# Designing a nanobody against a bacterial GIY-YIG domain-containing protein

The target was a bacterial GIY-YIG domain-containing protein.

Target sequence: MSIKLPYYVYFLQSIKHGSFYIGVTNNIERRIKEHNRGQSKSTVTKRPWELKKIEKFSSIEEAYQRERWLKRQKSRIIIEKIIEDKNNIGE

Starting nanobody, numbered sequentially along the chain: QVQLVESGGGLVQAGGSLRLSCAASGFNSSTRNMYWYRQAPGKEREWVAAIGGIGGITEYADSVKGRFTISRDNAKNTVYLQMNSLKPEDTAVYYCYVFYFGEYWGQGTQVTVSA

Predicted structure:
Amino acid sequence: MSIKLPYYVYFLQSIKHGSFYIGVTNNIERRIKEHNRGQSKSTVTKRPWELKKIEKFSSIEEAYQRERWLKRQKSRIIIEKIIEDKNNIGE
Amino acid sequence: QVQLVESGGGLVQAGGSLRLSCAASGFNSSTRNMYWYRQAPGKEREWVAAIGGIGGITEYADSVKGRFTISRDNAKNTVYLQMNSLKPEDTAVYYCYVFYFGEYWGQGTQVTVSA
């Protein structure tokens, strides 16, 4: 029986530009470092990025479904409401 | 309602220092990116510094790197700009800015640096 690590939907915000990026990973710290080191084309030009929120999932499929739903909304208001939730990281 | 109020501006000789404050009210600024901008006479408003909320990441315009430091005191809901080694070209009205379900600007504080 193997132990499976959780998957996360994570929300980054560009410090300089204020825009958001949403992604999926099983390792938050590693992935944020990759973004800020310029190892992702979609995020390289708006570095640095700060983690604003994570949402934990037990399966990668659920995490990708959430990510796709969020991206299809194309709504800064929805993202801001999610980040304002008291279950934020560092709060 | 969201409000930003800047203070701490004044007249200072080149090489001197000033500390600006931006008191926020009507929202909790601790999780938000907070920004300083400035506008010199006859010029467009330009970005000076930014501070993130949760992680506290800071960024600066090239023209102020090493001289200016942005910081925050979340207990006072206040953001600061420590300005050292001031130059005449730093003369401007300094504005605090936040995006919080919309754009909000303070009214600004004048900084004048004499040669």

All structures and binding effects here are model predictions, and experiments might show otherwise.

## 1. A50V/I54V/G55A

For A50V/I54V/G55A, the model expected binding to fall. In the binder's CDR2, V50 packed more closely on target I15, and A55 added packing on target E50 while keeping its backbone hydrogen bond. However, V54 lost isoleucine's glancing contacts with target K52 and I89, and binder E59 came off I15. Those losses may have outweighed the gains, and the starting design remained the baseline.

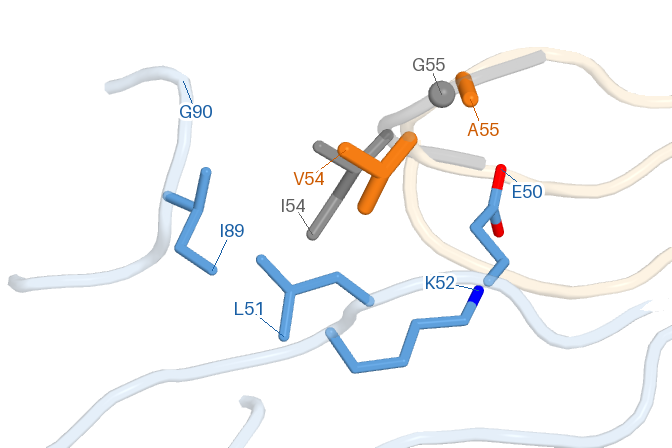
I54V and G55A near target E50, K52 and I89, with old side chains gray, new ones orange and target residues blue. Here and below, any dashes link polar atoms that lie close in one sampled model; the text goes by what most predictions agree on, which may be fewer bonds.

## 2. R32Q/N33S

Carrying R32Q/N33S, the modelled complex appeared far less stable than the baseline and could not be positioned reliably. In CDR1, R32 had formed salt bridges with target E80 and E84, while N33 hydrogen-bonded to target K52 and the S14 backbone. Glutamine lacks the charge and serine has less reach, so either could have contributed.

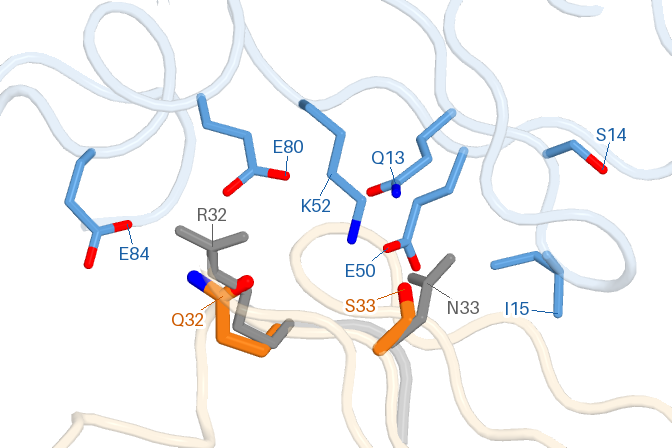
R32Q and N33S overlaid on the earlier pose, near target S14, K52, E80 and E84.

## 3. G52N/I57Y/F99S

According to the prediction, G52N/I57Y/F99S bound far worse than the baseline, with no dependable binding mode. Binder I57 had rested against target I15, P48 and E50, and F99 in CDR3 against target R76 and E80. Both packing groups changed as CDR2's G52 acquired a side chain, leaving the cause unresolved.

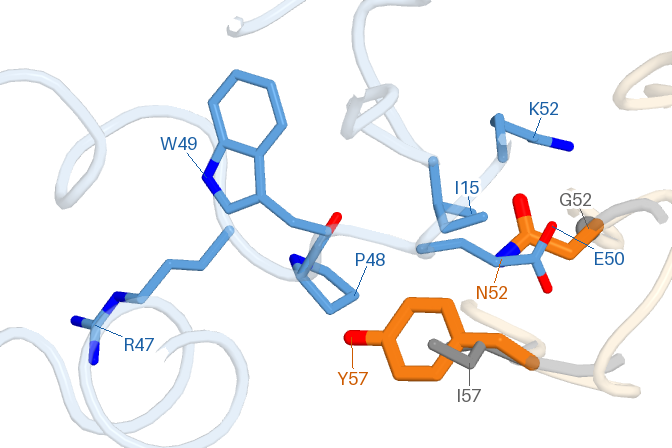
G52N and I57Y overlaid on the earlier pose, near target I15, P48, E50 and K52.

## 4. Y35D/G52F/F99S

Incorporating Y35D/G52F/F99S was predicted to reduce affinity sharply and left the pose uncertain. Aspartate was probably too short to reproduce the hydrogen bond from CDR1's Y35 to the target I15 backbone. A ring at binder position 52 might also have crowded the interface, and F99's ring was again missing.

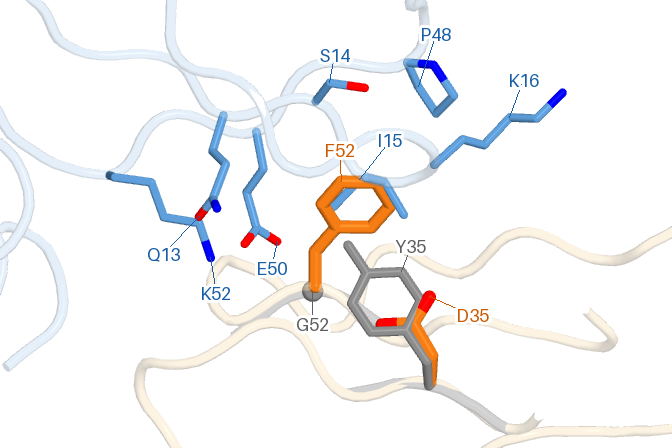
Y35D and G52F overlaid on the earlier pose, near target I15, E50 and K52.

## 5. Y100R

For Y100R, the model expected binding to rise. In CDR3, tyrosine's hydrogen bond to target E84 became a salt bridge, and binder R32 gained packing on the same glutamate. A positive charge plausibly suited this acidic helix face better than a neutral hydroxyl. This design became the baseline.

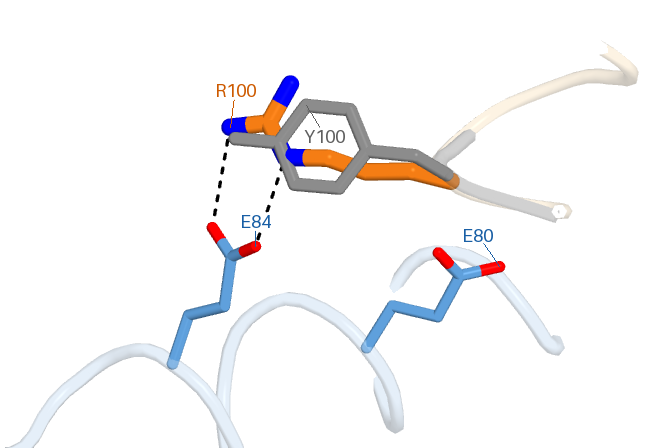
Y100R beside target E80 and E84.

## 6. G55T/F99R

With G55T/F99R, the predicted complex looked less stable than the baseline. Binder G55 had only grazed target E50 in the baseline, whereas T55 packed against it and hydrogen-bonded through both backbone and side chain. Neighboring I54 also gained contacts, but G56 lost its backbone bond to E50 and I57 came off target P48 and E50.

R99 kept phenylalanine's contact with target R76, lost that with E80, and brought two positive charges together. Either the CDR2 rearrangement or the CDR3 change could have been the cost.

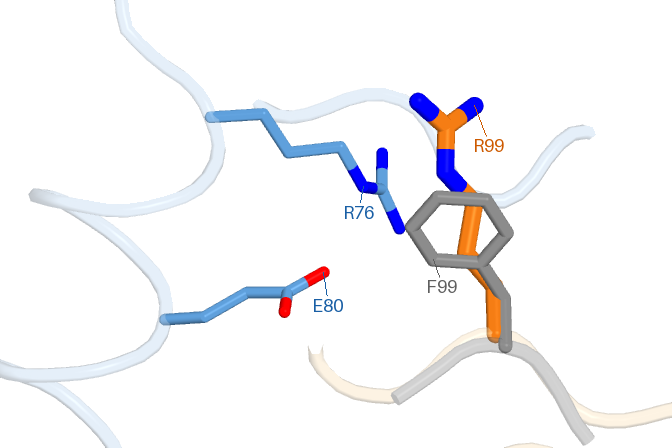
F99R beside target R76 and E80.

## 7. G52K/G53V/G55N

The G52K/G53V/G55N variant was predicted to bind much more weakly than the baseline, and its placement was unreliable. All three CDR2 glycines had lain near target E50, with G53 bonding to it through the backbone. Glycine permits close approach and unusual backbone angles, and the new side chains may have prevented both.

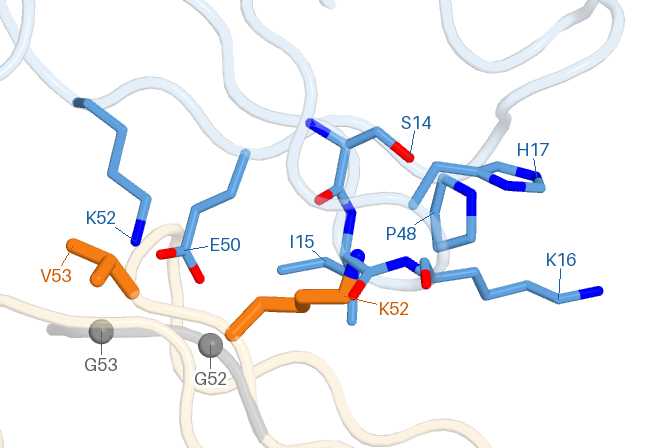
G52K and G53V overlaid on the earlier pose, near target I15, E50 and K52.

## 8. T31P/I54P/F99R

Introducing T31P/I54P/F99R was expected to boost affinity. In CDR1, P31 kept threonine's backbone hydrogen bond to target K52. Where I54 had only brushed target E50, P54 packed on target I89, and binder G53 gained a backbone bond to K52. The prolines may have stiffened their loops in useful conformations.

R99 again lay against the like-charged target R76 and gave up E80, while binder F101 lost packing on target E84. The arginine was therefore tolerated here, though not shown to help. All three mutations entered the baseline.

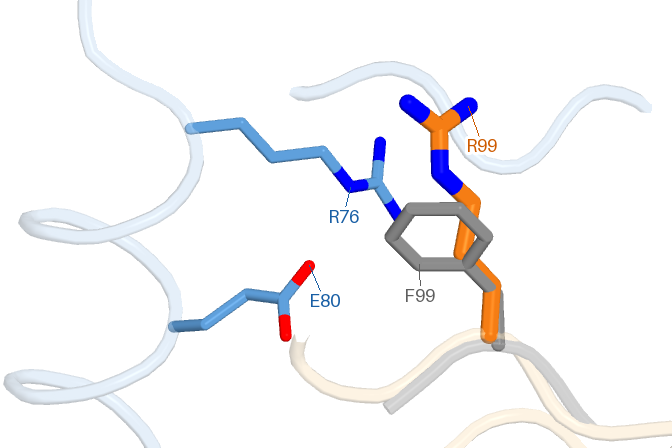
F99R with target R76 and E80.

## 9. E59Y/R100N

For E59Y/R100N, the model expected binding to fall steeply and offered no trustworthy pose. Asparagine could not maintain R100's salt bridge to target E84. Tyrosine also added bulk where CDR2's E59 had packed on target I15 and P48, so both ends of the interface may have suffered.

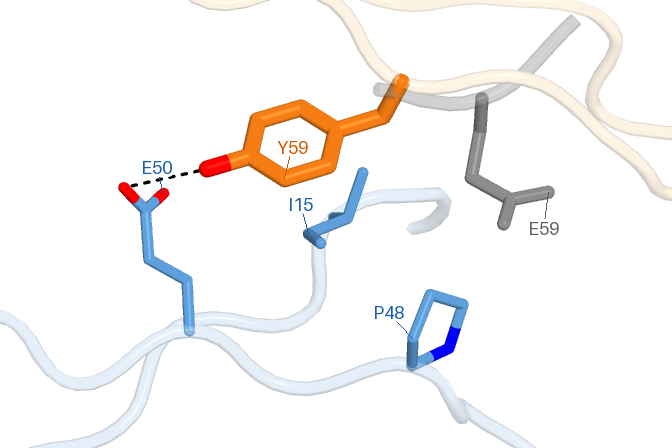
E59Y near target I15, P48 and E50.

## 10. N33P

Carrying N33P, the computed complex appeared far less stable than the baseline. Proline kept the packing on target I15 and added Q13, but lost asparagine's hydrogen bonds to target S14 and K52. Binder G53 and G55 each lost a backbone bond, and P54 left target I89. New contacts from binder S29 and F101 to target E84 evidently did not compensate.

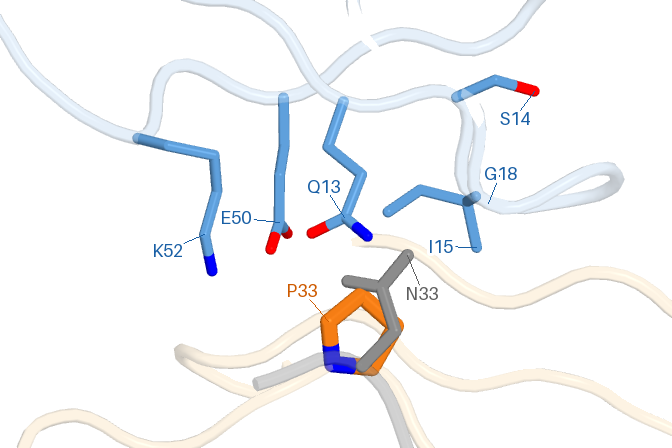
N33P among target Q13, S14, I15 and K52.

## 11. N33T

According to the prediction, N33T bound far worse than the baseline. Although polar, threonine made neither of asparagine's hydrogen bonds and only skimmed the target. Binder P31 and G53 lost their bonds to target K52 and R32 its packing on E80, while S29 and F101 again picked up E84. Together with N33P, this suggested that the reach and geometry of asparagine's amide held the surrounding loops in place.

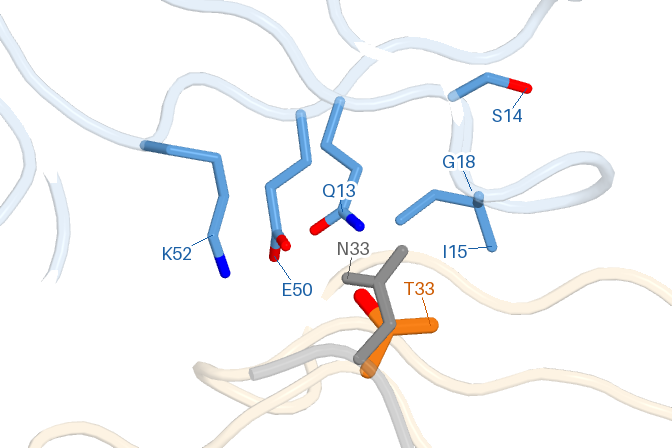
N33T among target Q13, S14, I15 and K52.

## 12. R32M/F101N

Incorporating R32M/F101N was predicted to cut affinity substantially. Methionine made no persistent target contact, whereas R32 had paired with target E80 and E84. In CDR3, F101 had lain across target I77, E80 and K81, with a backbone bond to E80, but asparagine merely grazed E84. Both substitutions gave up contacts with the same helix, so neither could be blamed alone.

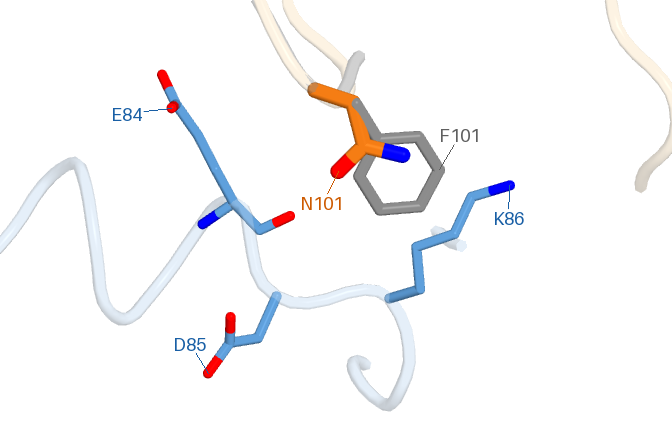
F101N near target E84, D85 and K86, with the old binder laid onto the new pose.

## 13. G55H

For G55H, the model expected a large drop in binding and could not settle on a pose. The baseline glycine had bonded to target E50 through its backbone. Alanine, threonine and asparagine at this position had also appeared in poorer designs, suggesting that the loop preferred glycine's flexibility.

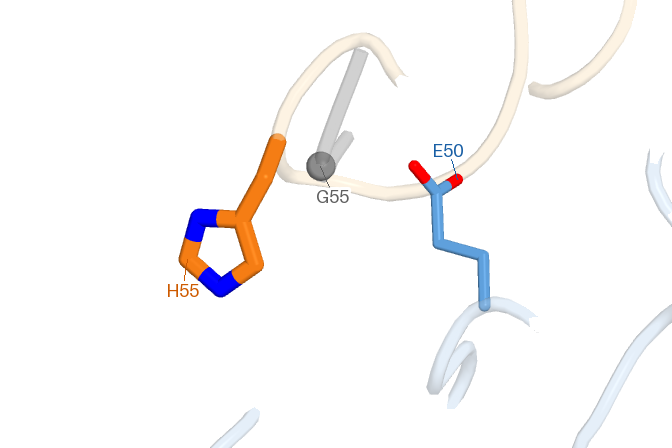
G55H overlaid on the earlier pose, beside target E50.

## 14. A50Y

With A50Y, the predicted complex looked much less stable than the baseline, and its arrangement was uncertain. Binder A50 had packed directly on target I15. Valine had fitted there, albeit in a poorer design, but tyrosine probably exceeded the available space.

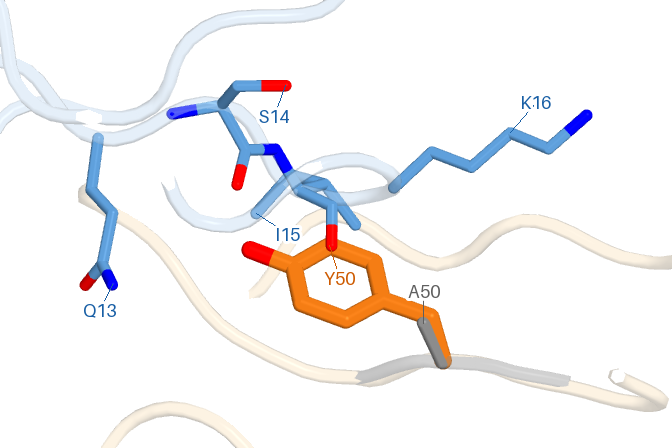
A50Y overlaid on the earlier pose, near target Q13, S14, I15 and K16.

## 15. G53Y

The G53Y variant was predicted to bind far worse than the baseline, without a reliable docking geometry. Binder G53 had made backbone hydrogen bonds to both target E50 and K52. Any sizeable side chain may obstruct so close an approach, which would also fit the earlier design containing G53V.

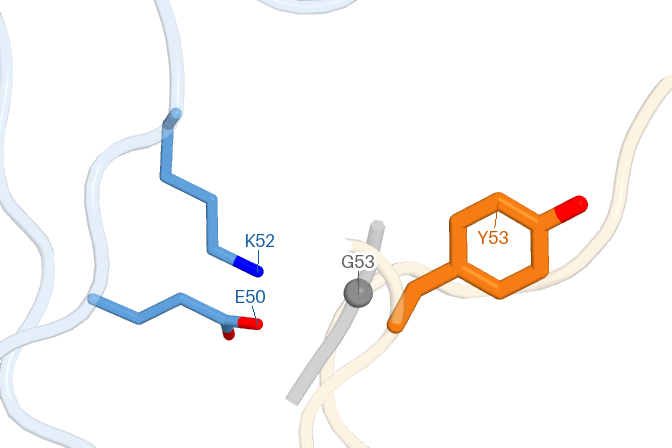
G53Y beside target E50 and K52.

## 16. F101V

Introducing F101V was expected to reduce affinity greatly. Valine made no lasting contact, giving up phenylalanine's packing on target I77, E80 and K81 and its backbone bond to E80. Binder R32, G53 and I57 lost contacts too. Hydrophobicity alone was apparently insufficient, and the ring's reach and shape probably helped seat the whole nanobody.

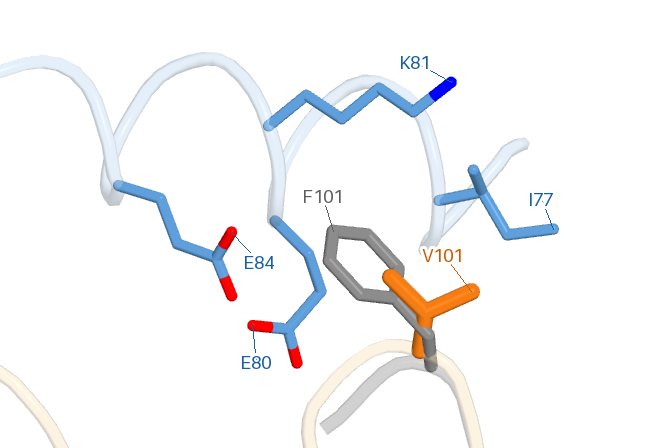
F101V near target I77, E80, K81 and E84.

## 17. R32I/G52F/F101Y

For R32I/G52F/F101Y, the model expected binding to fall sharply and gave no credible pose. Isoleucine removed R32's charge from beside target E80 and E84, phenylalanine replaced a glycine close to target I15, and tyrosine added a hydroxyl to the ring on the target helix. That last, conservative change could not be judged separately.

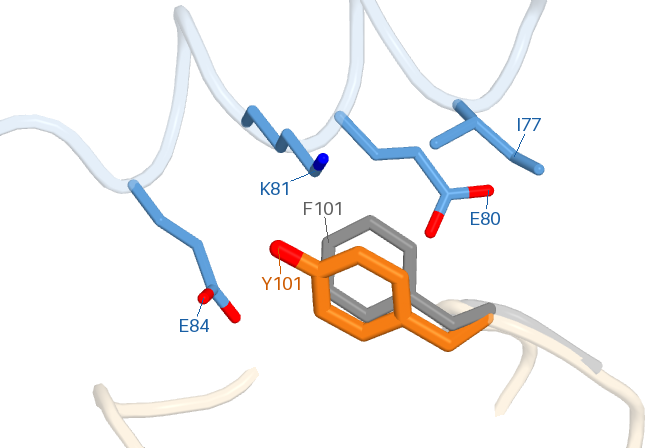
F101Y overlaid on the earlier pose, near target I77, E80, K81 and E84.

## 18. N33D/F101W

Carrying N33D/F101W, the modelled complex appeared far less stable than the baseline, with its orientation unresolved. Aspartate resembles asparagine in shape but lacks its side-chain hydrogen-bond donor, which may have been needed for the target S14 backbone. Tryptophan might also have been too large for F101's site on the helix.

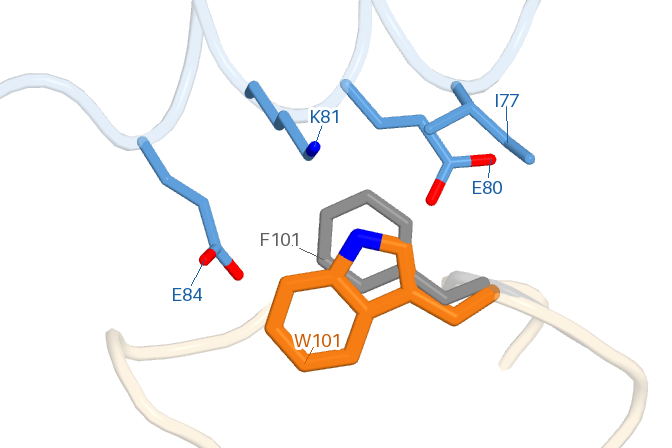
F101W overlaid on the earlier pose, near target I77, E80, K81 and E84.

## 19. R32H/P54T

According to the prediction, R32H/P54T bound better than the baseline, and both mutations were kept. H32 gave up arginine's salt bridges and its contact with target E80, but hydrogen-bonded to and packed on E84, so those salt bridges were dispensable in this context.

T54 traded proline's packing on target I89 for backbone and side-chain hydrogen bonds to target E50. Meanwhile, binder G55 and G56 lost their bonds to E50, and G53 its bond to K52. Threonine may have given CDR2 a better anchor, but the contacts did not clearly explain the net gain or identify which mutation supplied it.

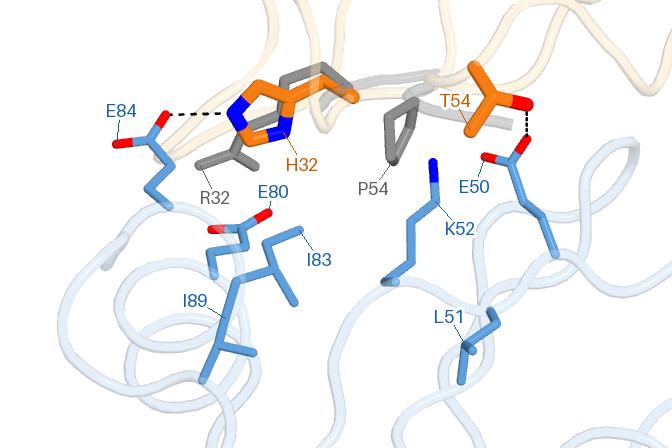
R32H and P54T with target E50, K52, E80, E84 and I89.

## What the predictions favor

The best design was design 19, which carried T31P/R32H/I54T/F99R/Y100R relative to the start. It had a confidently modelled interface and far stronger predicted binding than the starting nanobody.

Final sequence: QVQLVESGGGLVQAGGSLRLSCAASGFNSSPHNMYWYRQAPGKEREWVAAIGGTGGITEYADSVKGRFTISRDNAKNTVYLQMNSLKPEDTAVYYCYVRRFGEYWGQGTQVTVSA

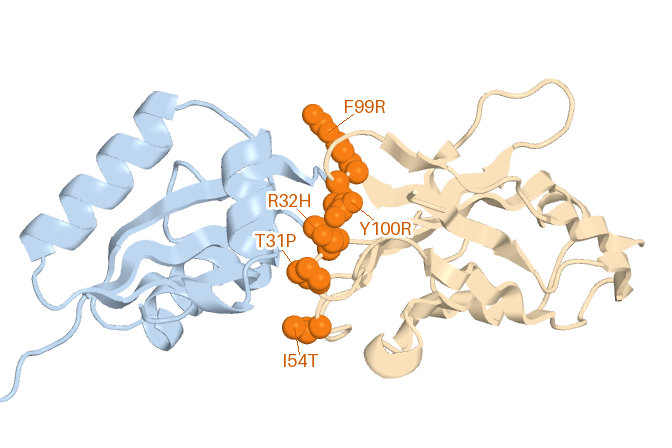
The whole final complex, with the target pale blue, the binder pale orange and side chains that differ from the start as orange spheres.

On the target's I77–E84 helix, the predictions favored phenylalanine at binder position 101 for packing, arginine at 100 for pairing with E84, and a side chain at 32, histidine or arginine, that also engaged E84. Y100R was the only improvement traced to a single mutation. Arginine at 99 was tolerated beside target R76.

Around target S14, I15, E50 and K52, they favored asparagine at binder position 33 and a compact CDR2, with alanine at 50, glycines at 53 and 55, and probably glycine at 52. Binder position 54 accommodated either proline against target I89 or threonine bonding to E50. Binder P31, Y35, I57, E59 and framework W47, which rested on target K16, completed the interface but were never tested individually.

The changes to avoid, by these predictions, were replacing binder N33, shrinking F101, and adding bulk at binder positions 50, 53 or 55.